# Antibody variants against a mycolicibacterial DUF4333 protein

The target is a DUF4333 domain-containing protein from an unclassified Mycolicibacterium.

Target sequence: MAGCTVSVGGRVGAPAEIAPDVPHVPRAGLEKSIKEDLSAKAGVELKSVTCDGLLKGTVGATQRCVATGADGVSYGITVRTKSVTGTHVKFDITVDDEPIK

Starting antibody Fv, with heavy (H:) and light (L:) chains each numbered sequentially: VH: QVQLKQSGAELVRPGASVKLSCKASGYNFASYFINWLKKRPGQGLEWIARILPSSGKTYYNENFKDKATLTAEKSSSNVYMQLSSLTSEDSAVYFCARFVISYDGPRLTLTVVWGTGTTVTVSS VL: DIVMTQSQKFMSTSGGDRVSITCKTSQNVGREVAWFQQKPGQSPKLLIYSASRRSTGVSDRFTGSGSGTEFIFTISYAQSEDLADYFCHQDYDLPMTFGAGTKLELK

Here is the predicted structure of the unmutated complex.
Amino acid sequence: MAGCTVSVGGRVGAPAEIAPDVPHVPRAGLEKSIKEDLSAKAGVELKSVTCDGLLKGTVGATQRCVATGADGVSYGITVRTKSVTGTHVKFDITVDDEPIK
Amino acid sequence: QVQLKQSGAELVRPGASVKLSCKASGYNFASYFINWLKKRPGQGLEWIARILPSSGKTYYNENFKDKATLTAEKSSSNVYMQLSSLTSEDSAVYFCARFVISYDGPRLTLTVVWGTGTTVTVSS
Amino acid sequence: DIVMTQSQKFMSTSGGDRVSITCKTSQNVGREVAWFQQKPGQSPKLLIYSASRRSTGVSDRFTGSGSGTEFIFTISYAQSEDLADYFCHQDYDLPMTFGAGTKLELK
Repeated sequence: MAGCTVSVGGRVGAPAEIAPDVPHVPRAGLEKSIKEDLSAKAGVELKSVTCDGLLKGTVGATQRCVATGADGVSYGITVRTKSVTGTHVKFDITVDDEPIK
Repeated sequence: QVQLKQSGAELVRPGASVKLSCKASGYNFASYFINWLKKRPGQGLEWIARILPSSGKTYYNENFKDKATLTAEKSSSNVYMQLSSLTSEDSAVYFCARFVISYDGPRLTLTVVWGTGTTVTVSS
Repeated sequence: DIVMTQSQKFMSTSGGDRVSITCKTSQNVGREVAWFQQKPGQSPKLLIYSASRRSTGVSDRFTGSGSGTEFIFTISYAQSEDLADYFCHQDYDLPMTFGAGTKLELK
């Protein structure tokens, strides 16, 4: 309904904080990828994206992040792993309906 | 008020290159993506690419990545598209456009500003 | 690429009638469809976005509906100023894609 889903791809390095055979998107790379893709989708550069942690490379895994727009208004977002191919993790982004106060 | 003014019509020979311009005014140029689109008669618009002037970040339609190159000049608030190796298939009207999605509580709003259009004619 | 299909290239009106244009998508796009009007020699004008929301200043004679893969654009009482090309657009996934358009003409 109000949320937008954007499919994005990320490149995943070796999982240092999770079992060696489980890929993940590190927090910093996740934040950068989300900011770039949401900015492109919105047509305007976001101020920031801050995530609570990494995104596990297991289909259906989620992570919570906050996106802050150029106007300073923040929205919570949910990132969900869509597919994993080798070391590449693709994920969907869903934006909360209401801004964070 | 947001405006996108495009350069004038181009008559060019096959094999040449052409550089089209899109001058933006009325907003913070650096922070908004500018898209380029192609329109041929009887066909739908084709999205070519977009650029964010603040960083120069670009996204290209795969079908145009060897045809079009986008650049931005912040000092003049211009976006440019160079089309290379022109053929008759490149004859079209080219638009720049600013597509912006903003969130208004539980709803989103789309705002689109189109440039004035530039006709390119590739003739032998 | 998501293909946007408008099956009718032309539609005729005598004026005052209801005109409906269908756009079908090759993949589910949720509600992320917009409708544009374009008159000869002019830039496109956004009429409808998010399937059914009117852009600012757009007459309530223009309505949109649908979700998923089928979308309908309707002019409730066609007038002479409505003679134009109308095309659908999706921005659900890159590349952006557009329908080939439906030209509304006088009978």

All structures and binding changes described here are computational predictions, not observations.

## H:P106A

With H:P106A in CDR-H3, predicted binding is improved. The proline only grazes target Asp97 and Glu98 (target residues carry no prefix), and alanine makes no steady contact. The pose shifts, however: H:Tyr103 gains packing against Val73 and Pro99, and H:Leu108 against Tyr75, while H:Ile101 leaves Lys41. Removing the rigid proline may let the loop settle onto this hydrophobic patch. This variant becomes the reference, the design to beat.

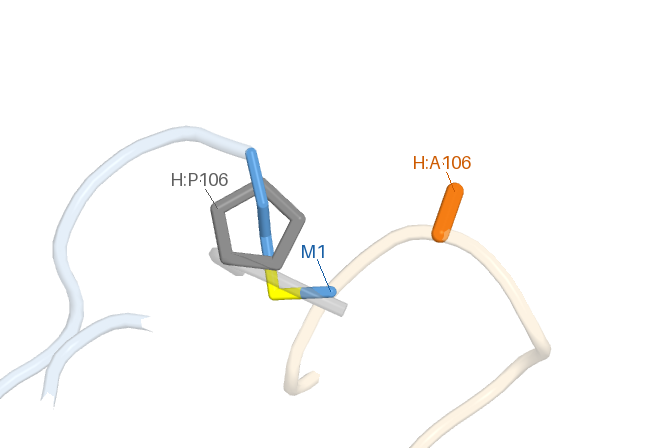
H:P106A near Met1, with the old binder laid onto the new pose; the old side chain is gray, the new orange and the target blue. The close-ups each come from a single predicted structure, whose polar contacts are dashed; the description keeps to bonds found in a majority of the models.

## L:G30R

L:G30R leaves computed binding essentially unchanged. Glycine in CDR-L1 has no steady contact, whereas arginine packs against Thr5 but finds no partner for its charge. The reference stands.

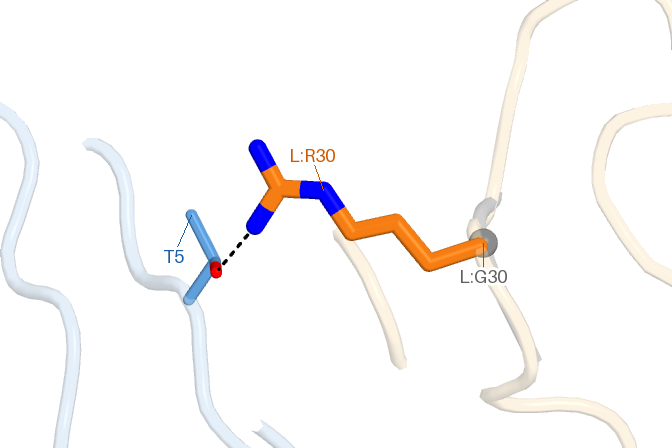
L:G30R beside Thr5.

## H:T109V

The predicted effect of H:T109V is neutral. This CDR-H3 substitution swaps a hydroxyl for a methyl where neither side chain steadily touches the target, and it is not kept.

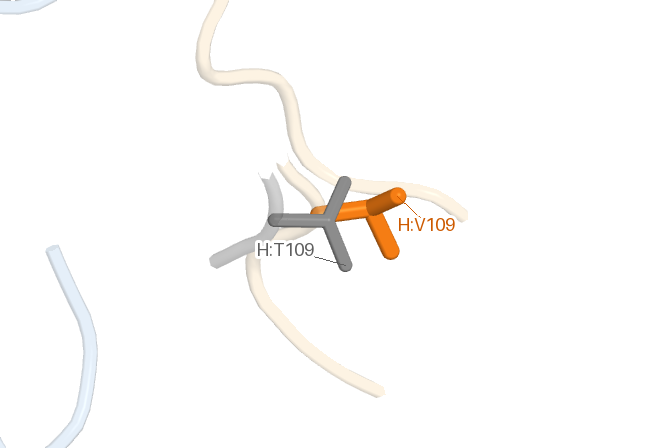
H:T109V, with no target residue close enough to draw.

## H:T58I and H:Y103P

Together, H:T58I and H:Y103P make little difference to predicted binding. Position 58 in CDR-H2 makes no steady contact either way. H:Tyr103 lies against Val73 and Pro99, and proline against Val73 and Tyr75, so this patch seems to accept different nonpolar rings. Neither substitution is retained.

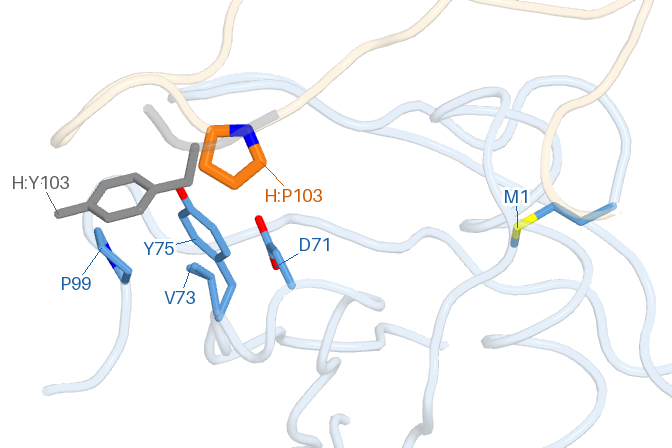
H:Y103P among Met1, Asp71, Val73, Tyr75 and Pro99.

## H:I101Q and H:L108I

The variant with H:I101Q and H:L108I is far less likely to bind, by the model. Glutamine keeps the main-chain hydrogen bond to Ala42 and adds packing against Met1, while position 108 trades Cys4 and Tyr75 for Met1 and Ala2. The N-terminus may be a poor replacement for an aromatic partner, or polar glutamine may suit this spot badly. The effects cannot be separated, and both substitutions are dropped.

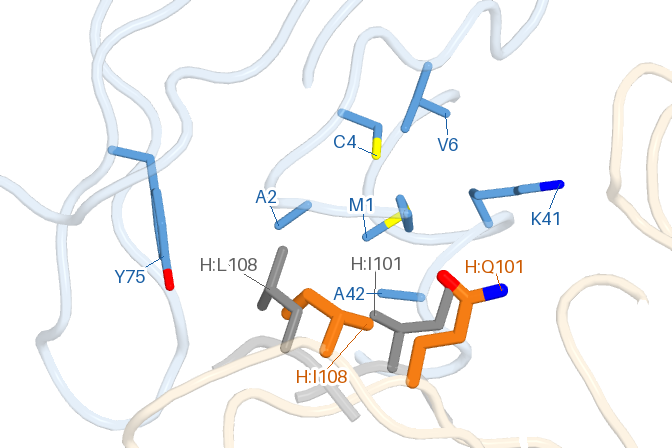
H:I101Q and H:L108I with Met1, Ala2, Cys4, Val6, Lys41, Ala42 and Tyr75.

## H:F33I

Computed binding goes down with H:F33I. In CDR-H1, phenylalanine covers Ser39, Ala40 and Gly43 at the end of a target helix. Isoleucine keeps the backbone hydrogen bond to Gly43 but misses Ser39, and H:Tyr59 loses its packing on Ala40. A broad ring probably covers these small residues better, so phenylalanine stays.

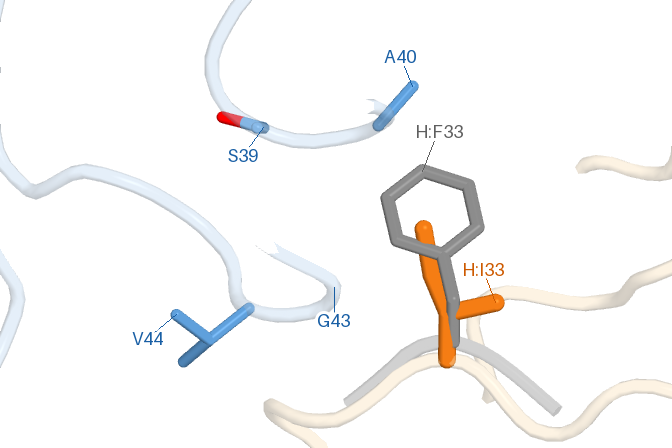
H:F33I against Ser39, Ala40, Gly43 and Val44.

## H:F33V and H:R50A

Combining H:F33V with H:R50A reduces predicted binding. Valine reaches only Gly43, and alanine in CDR-H2 gives up the arginine's hydrogen bond to the Ala40 backbone. The pose shifts: H:Lys57 gains a salt bridge to Glu36, but L:Glu32 and L:Asp91 release Lys41, and H:Leu108 leaves Tyr75. Shrinking both side chains plausibly leaves the helix poorly supported, and the pair is discarded.

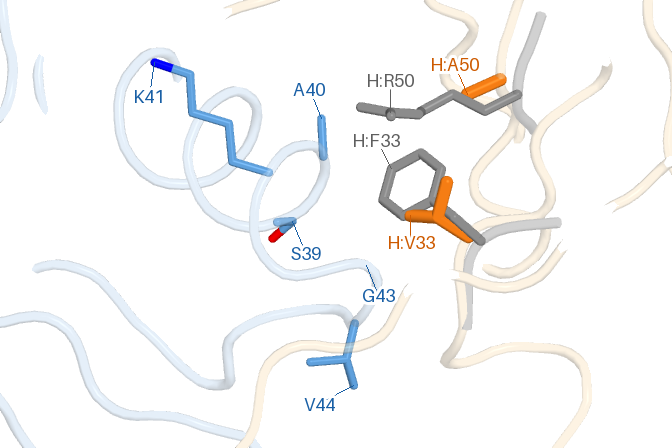
H:F33V and H:R50A near Ser39, Ala40, Lys41, Gly43 and Val44.

## H:I101V and H:R107Q

With H:I101V and H:R107Q, the antibody is predicted to bind more weakly. Valine preserves the backbone bond to Ala42 and packs against it, while glutamine loses only a glancing contact with Met1. These contacts do not explain the decline, and the reference is unchanged.

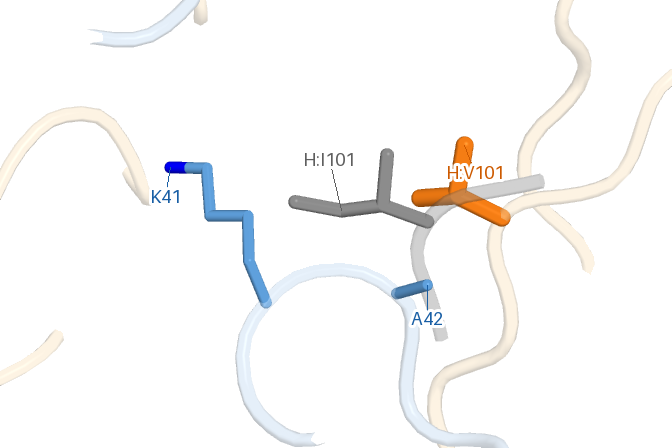
H:I101V beside Lys41 and Ala42.

## H:F33L and H:Y59G

The predicted effect of H:F33L with H:Y59G is negative. Leucine, like isoleucine, retains Ala40 and Gly43 but not Ser39. Glycine removes the CDR-H2 tyrosine's packing on Ala40 and its hydrogen bond to the Glu36 backbone, and the pose moves. Either lost ring could be responsible, so both are kept.

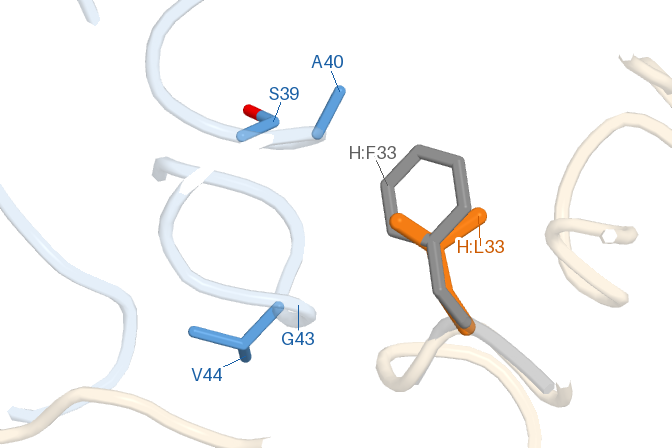
H:F33L against Ser39, Ala40, Gly43 and Val44.

## H:R107H

Predicted binding is about the same after H:R107H, which is not adopted. Arginine merely brushes Met1, and histidine has no steady partner. This tolerance hints that H:I101V mattered more in the earlier pair, although histidine is not glutamine.

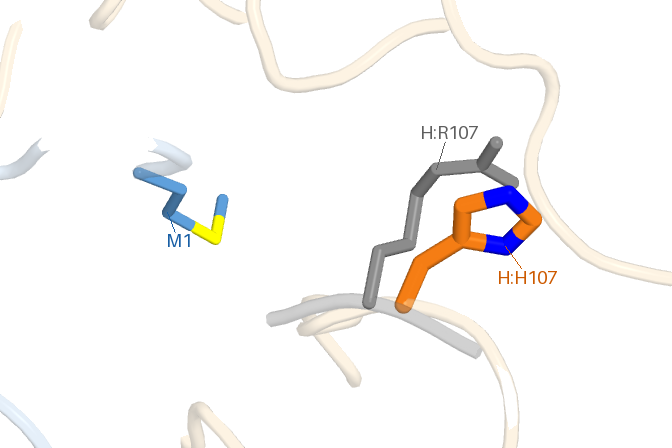
H:R107H near Met1.

## H:F99V

H:F99V has no appreciable effect on computed binding. Both CDR-H3 side chains only skim Ala42 and Gly43. Hydrogen bonds to Asp37, Ser7 and Arg11 appear elsewhere as H:Arg50 loses its bond to Ala40, with no evident net benefit. Phenylalanine remains.

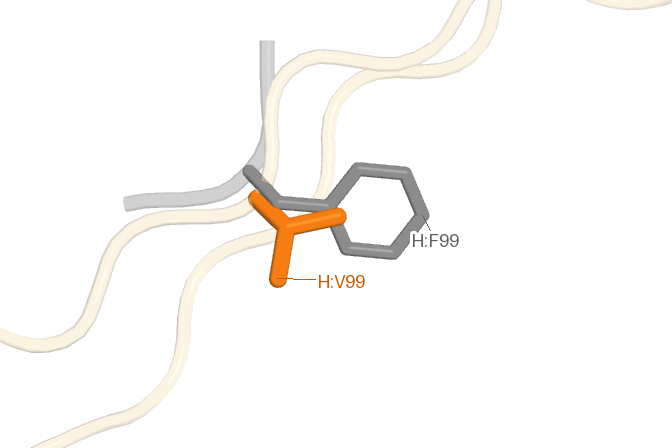
H:F99V, with no target residue within drawing distance.

## H:F33H

With H:F33H, computed binding goes down sharply. Histidine holds Ala40 and Gly43 and misses Ser39, just as isoleucine does, so the contacts alone do not account for the larger drop. Burying a polar ring here may cost more than simply covering less surface. The variant is set aside.

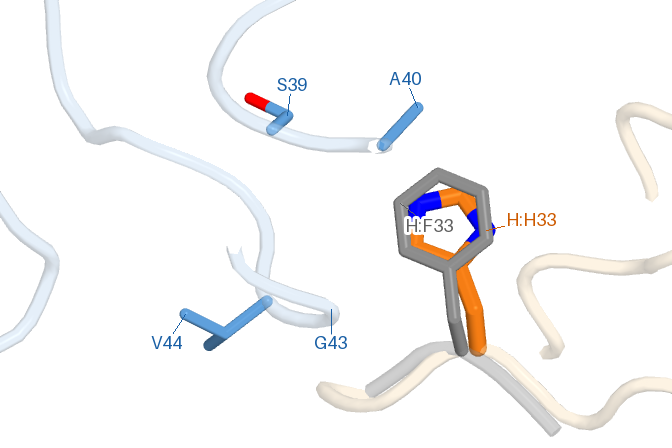
H:F33H against Ser39, Ala40, Gly43 and Val44.

## H:Y59H and L:D91Q

Pairing H:Y59H with L:D91Q leaves predicted binding roughly level. Histidine loses the Glu36 hydrogen bond and scarcely reaches Ala40, and the CDR-L3 glutamine loses the backbone bond to Lys41. In the shifted pose, H:Ile101 packs on Val6 and H:Tyr103 bonds to the Asp96 backbone, perhaps compensating. H:Phe33 also leaves Ser39, so that contact alone is unlikely to explain its value. Neither substitution goes forward.

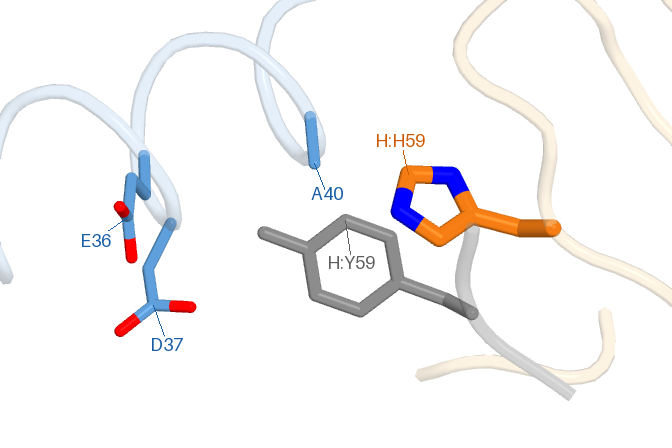
H:Y59H near Glu36, Asp37 and Ala40.

## H:L52F and L:Y92L

The predicted effect of H:L52F with L:Y92L is strongly negative. In the reference, H:Leu52 packs against Glu45, while L:Tyr92 rests on Ser7 and hydrogen bonds through its backbone to Lys41. The variant cannot be placed reliably on the target, so there are no new contacts to interpret. Both original residues stay.

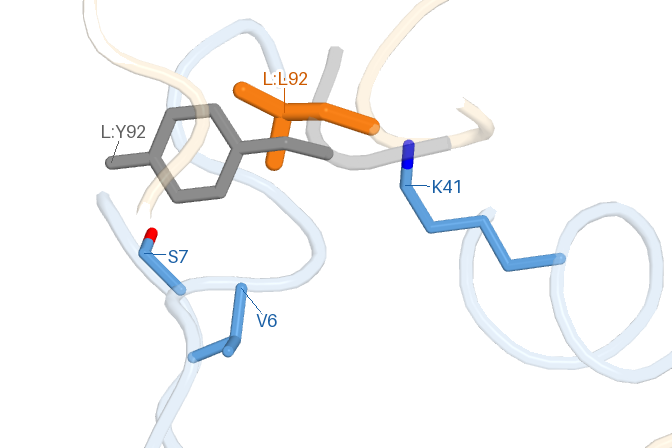
L:Y92L with Val6, Ser7 and Lys41.

## H:L52Y

H:L52Y makes the antibody less likely to bind, by the model. Tyrosine in CDR-H2 still packs against Glu45, but H:Ser31 and H:Ser54 lose their hydrogen bonds to that glutamate, and new contacts at Glu36 and Thr5 do not make up for it. An aromatic ring may crowd this site, which would also fit the H:L52F pair. Leucine is retained.

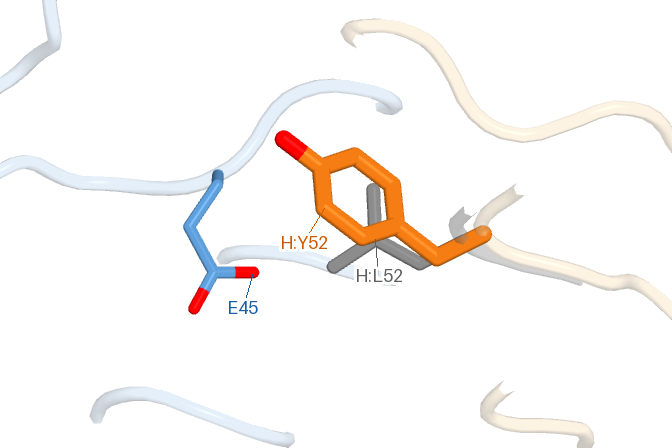
H:L52Y beside Glu45.

## H:Y32R and H:A106S

Predicted binding is reduced by H:Y32R together with H:A106S. Arginine in CDR-H1 packs on Val44 as tyrosine does, and position 106 still has no steady contact. The contacts offer no clear explanation, though a charged side chain may be a poorer neighbor for valine. Both substitutions are left behind.

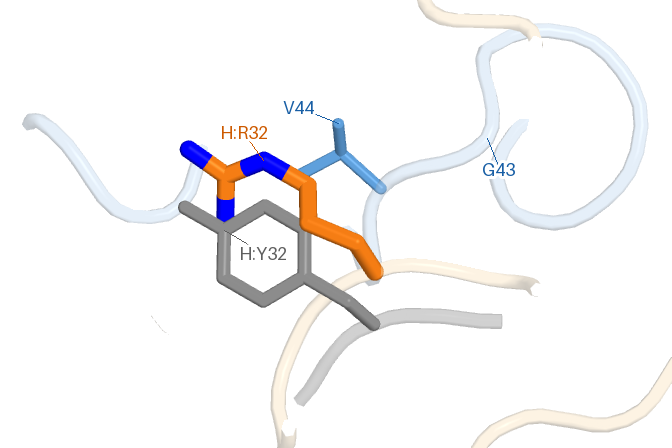
H:Y32R near Gly43 and Val44.

## L:G30R and L:P95D

With L:G30R and L:P95D, the antibody is predicted to bind more tightly. Neither original residue steadily touches the target. Arginine now forms a salt bridge with Asp92, and the CDR-L3 aspartate packs against and pairs with Arg11. H:Ile101 gains Val6 and Lys41, and H:Tyr59 bonds to Asp37, while H:Arg50 loses its Ala40 bond.

Charge complementarity is a plausible explanation. L:G30R alone is neutral, which points toward L:P95D or cooperation between them, but the aspartate is never tested alone. This variant becomes the reference.

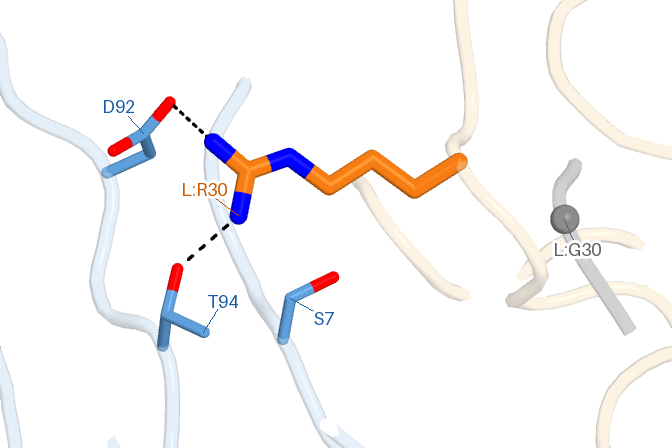
L:G30R near Ser7, Asp92 and Thr94.

## L:S50Q and L:D91W

Against the new reference, L:S50Q with L:D91W leaves computed binding about unchanged. Where the CDR-L2 serine has no steady contact, glutamine packs on Cys4 and Val6 and bonds to the Thr5 backbone. Tryptophan keeps the backbone bond to Lys41 but replaces the aspartate's salt bridge with packing. Gains and losses may cancel, and the pair is not kept.

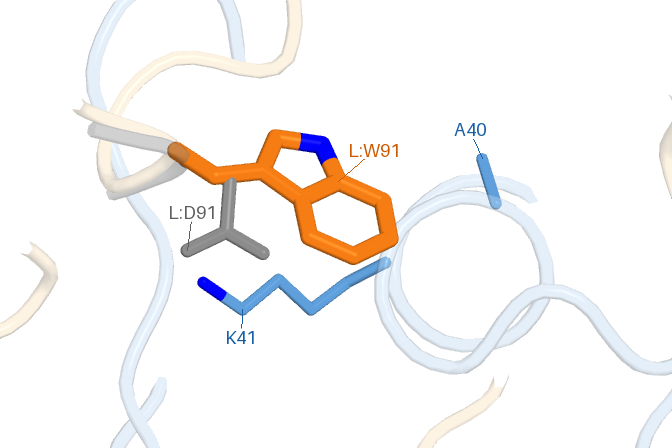
L:D91W beside Ala40 and Lys41.

## The resulting design

The best design carries H:P106A, L:G30R and L:P95D. Its interface is modelled with confidence, and its predicted binding is greatly improved over the start.

Final sequence: VH: QVQLKQSGAELVRPGASVKLSCKASGYNFASYFINWLKKRPGQGLEWIARILPSSGKTYYNENFKDKATLTAEKSSSNVYMQLSSLTSEDSAVYFCARFVISYDGARLTLTVVWGTGTTVTVSS VL: DIVMTQSQKFMSTSGGDRVSITCKTSQNVRREVAWFQQKPGQSPKLLIYSASRRSTGVSDRFTGSGSGTEFIFTISYAQSEDLADYFCHQDYDLDMTFGAGTKLELK

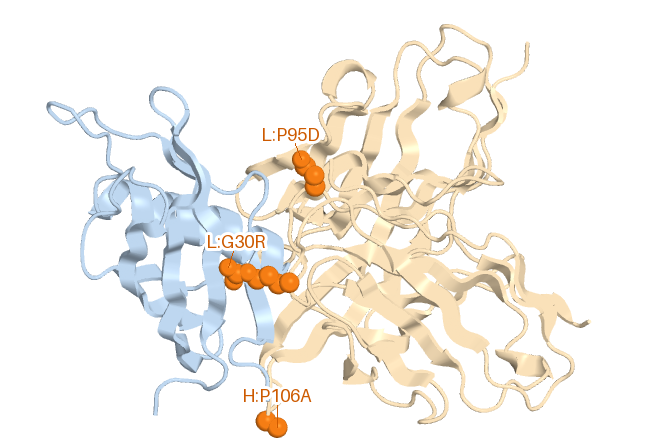
The final complex, with the target pale blue, the antibody pale orange and the substituted side chains as orange spheres.

## What this target wants

The predictions favor close coverage of the target's Glu36–Glu45 segment. H:Phe33 supplies a broad nonpolar ring over Ala40 and Gly43, with H:Tyr32 on Val44 and H:Tyr59 along the helix. Compact H:Leu52 leaves room for H:Ser31 and H:Ser54 to hydrogen bond with Glu45.

In CDR-H3, they favor alanine over proline at 106, with hydrophobic H:Ile101 and H:Leu108 against Val6, Ala42 and Tyr75, and a ring at 103 against Val73.

The light chain supplies complementary charges: L:Arg30 for Asp92, L:Asp95 for Arg11, and L:Glu32 and L:Asp91 for Lys41, although position 91 appears replaceable. L:Tyr92 and L:Leu94 add packing around Val8.

The predictions argue against smaller or polar residues at H:33 and aromatic bulk at H:52. Replacing H:Tyr32, H:Ile101, H:Leu108 or L:Tyr92 also looks risky, though that evidence comes only from paired substitutions. Extra contacts alone do not guarantee better predicted binding.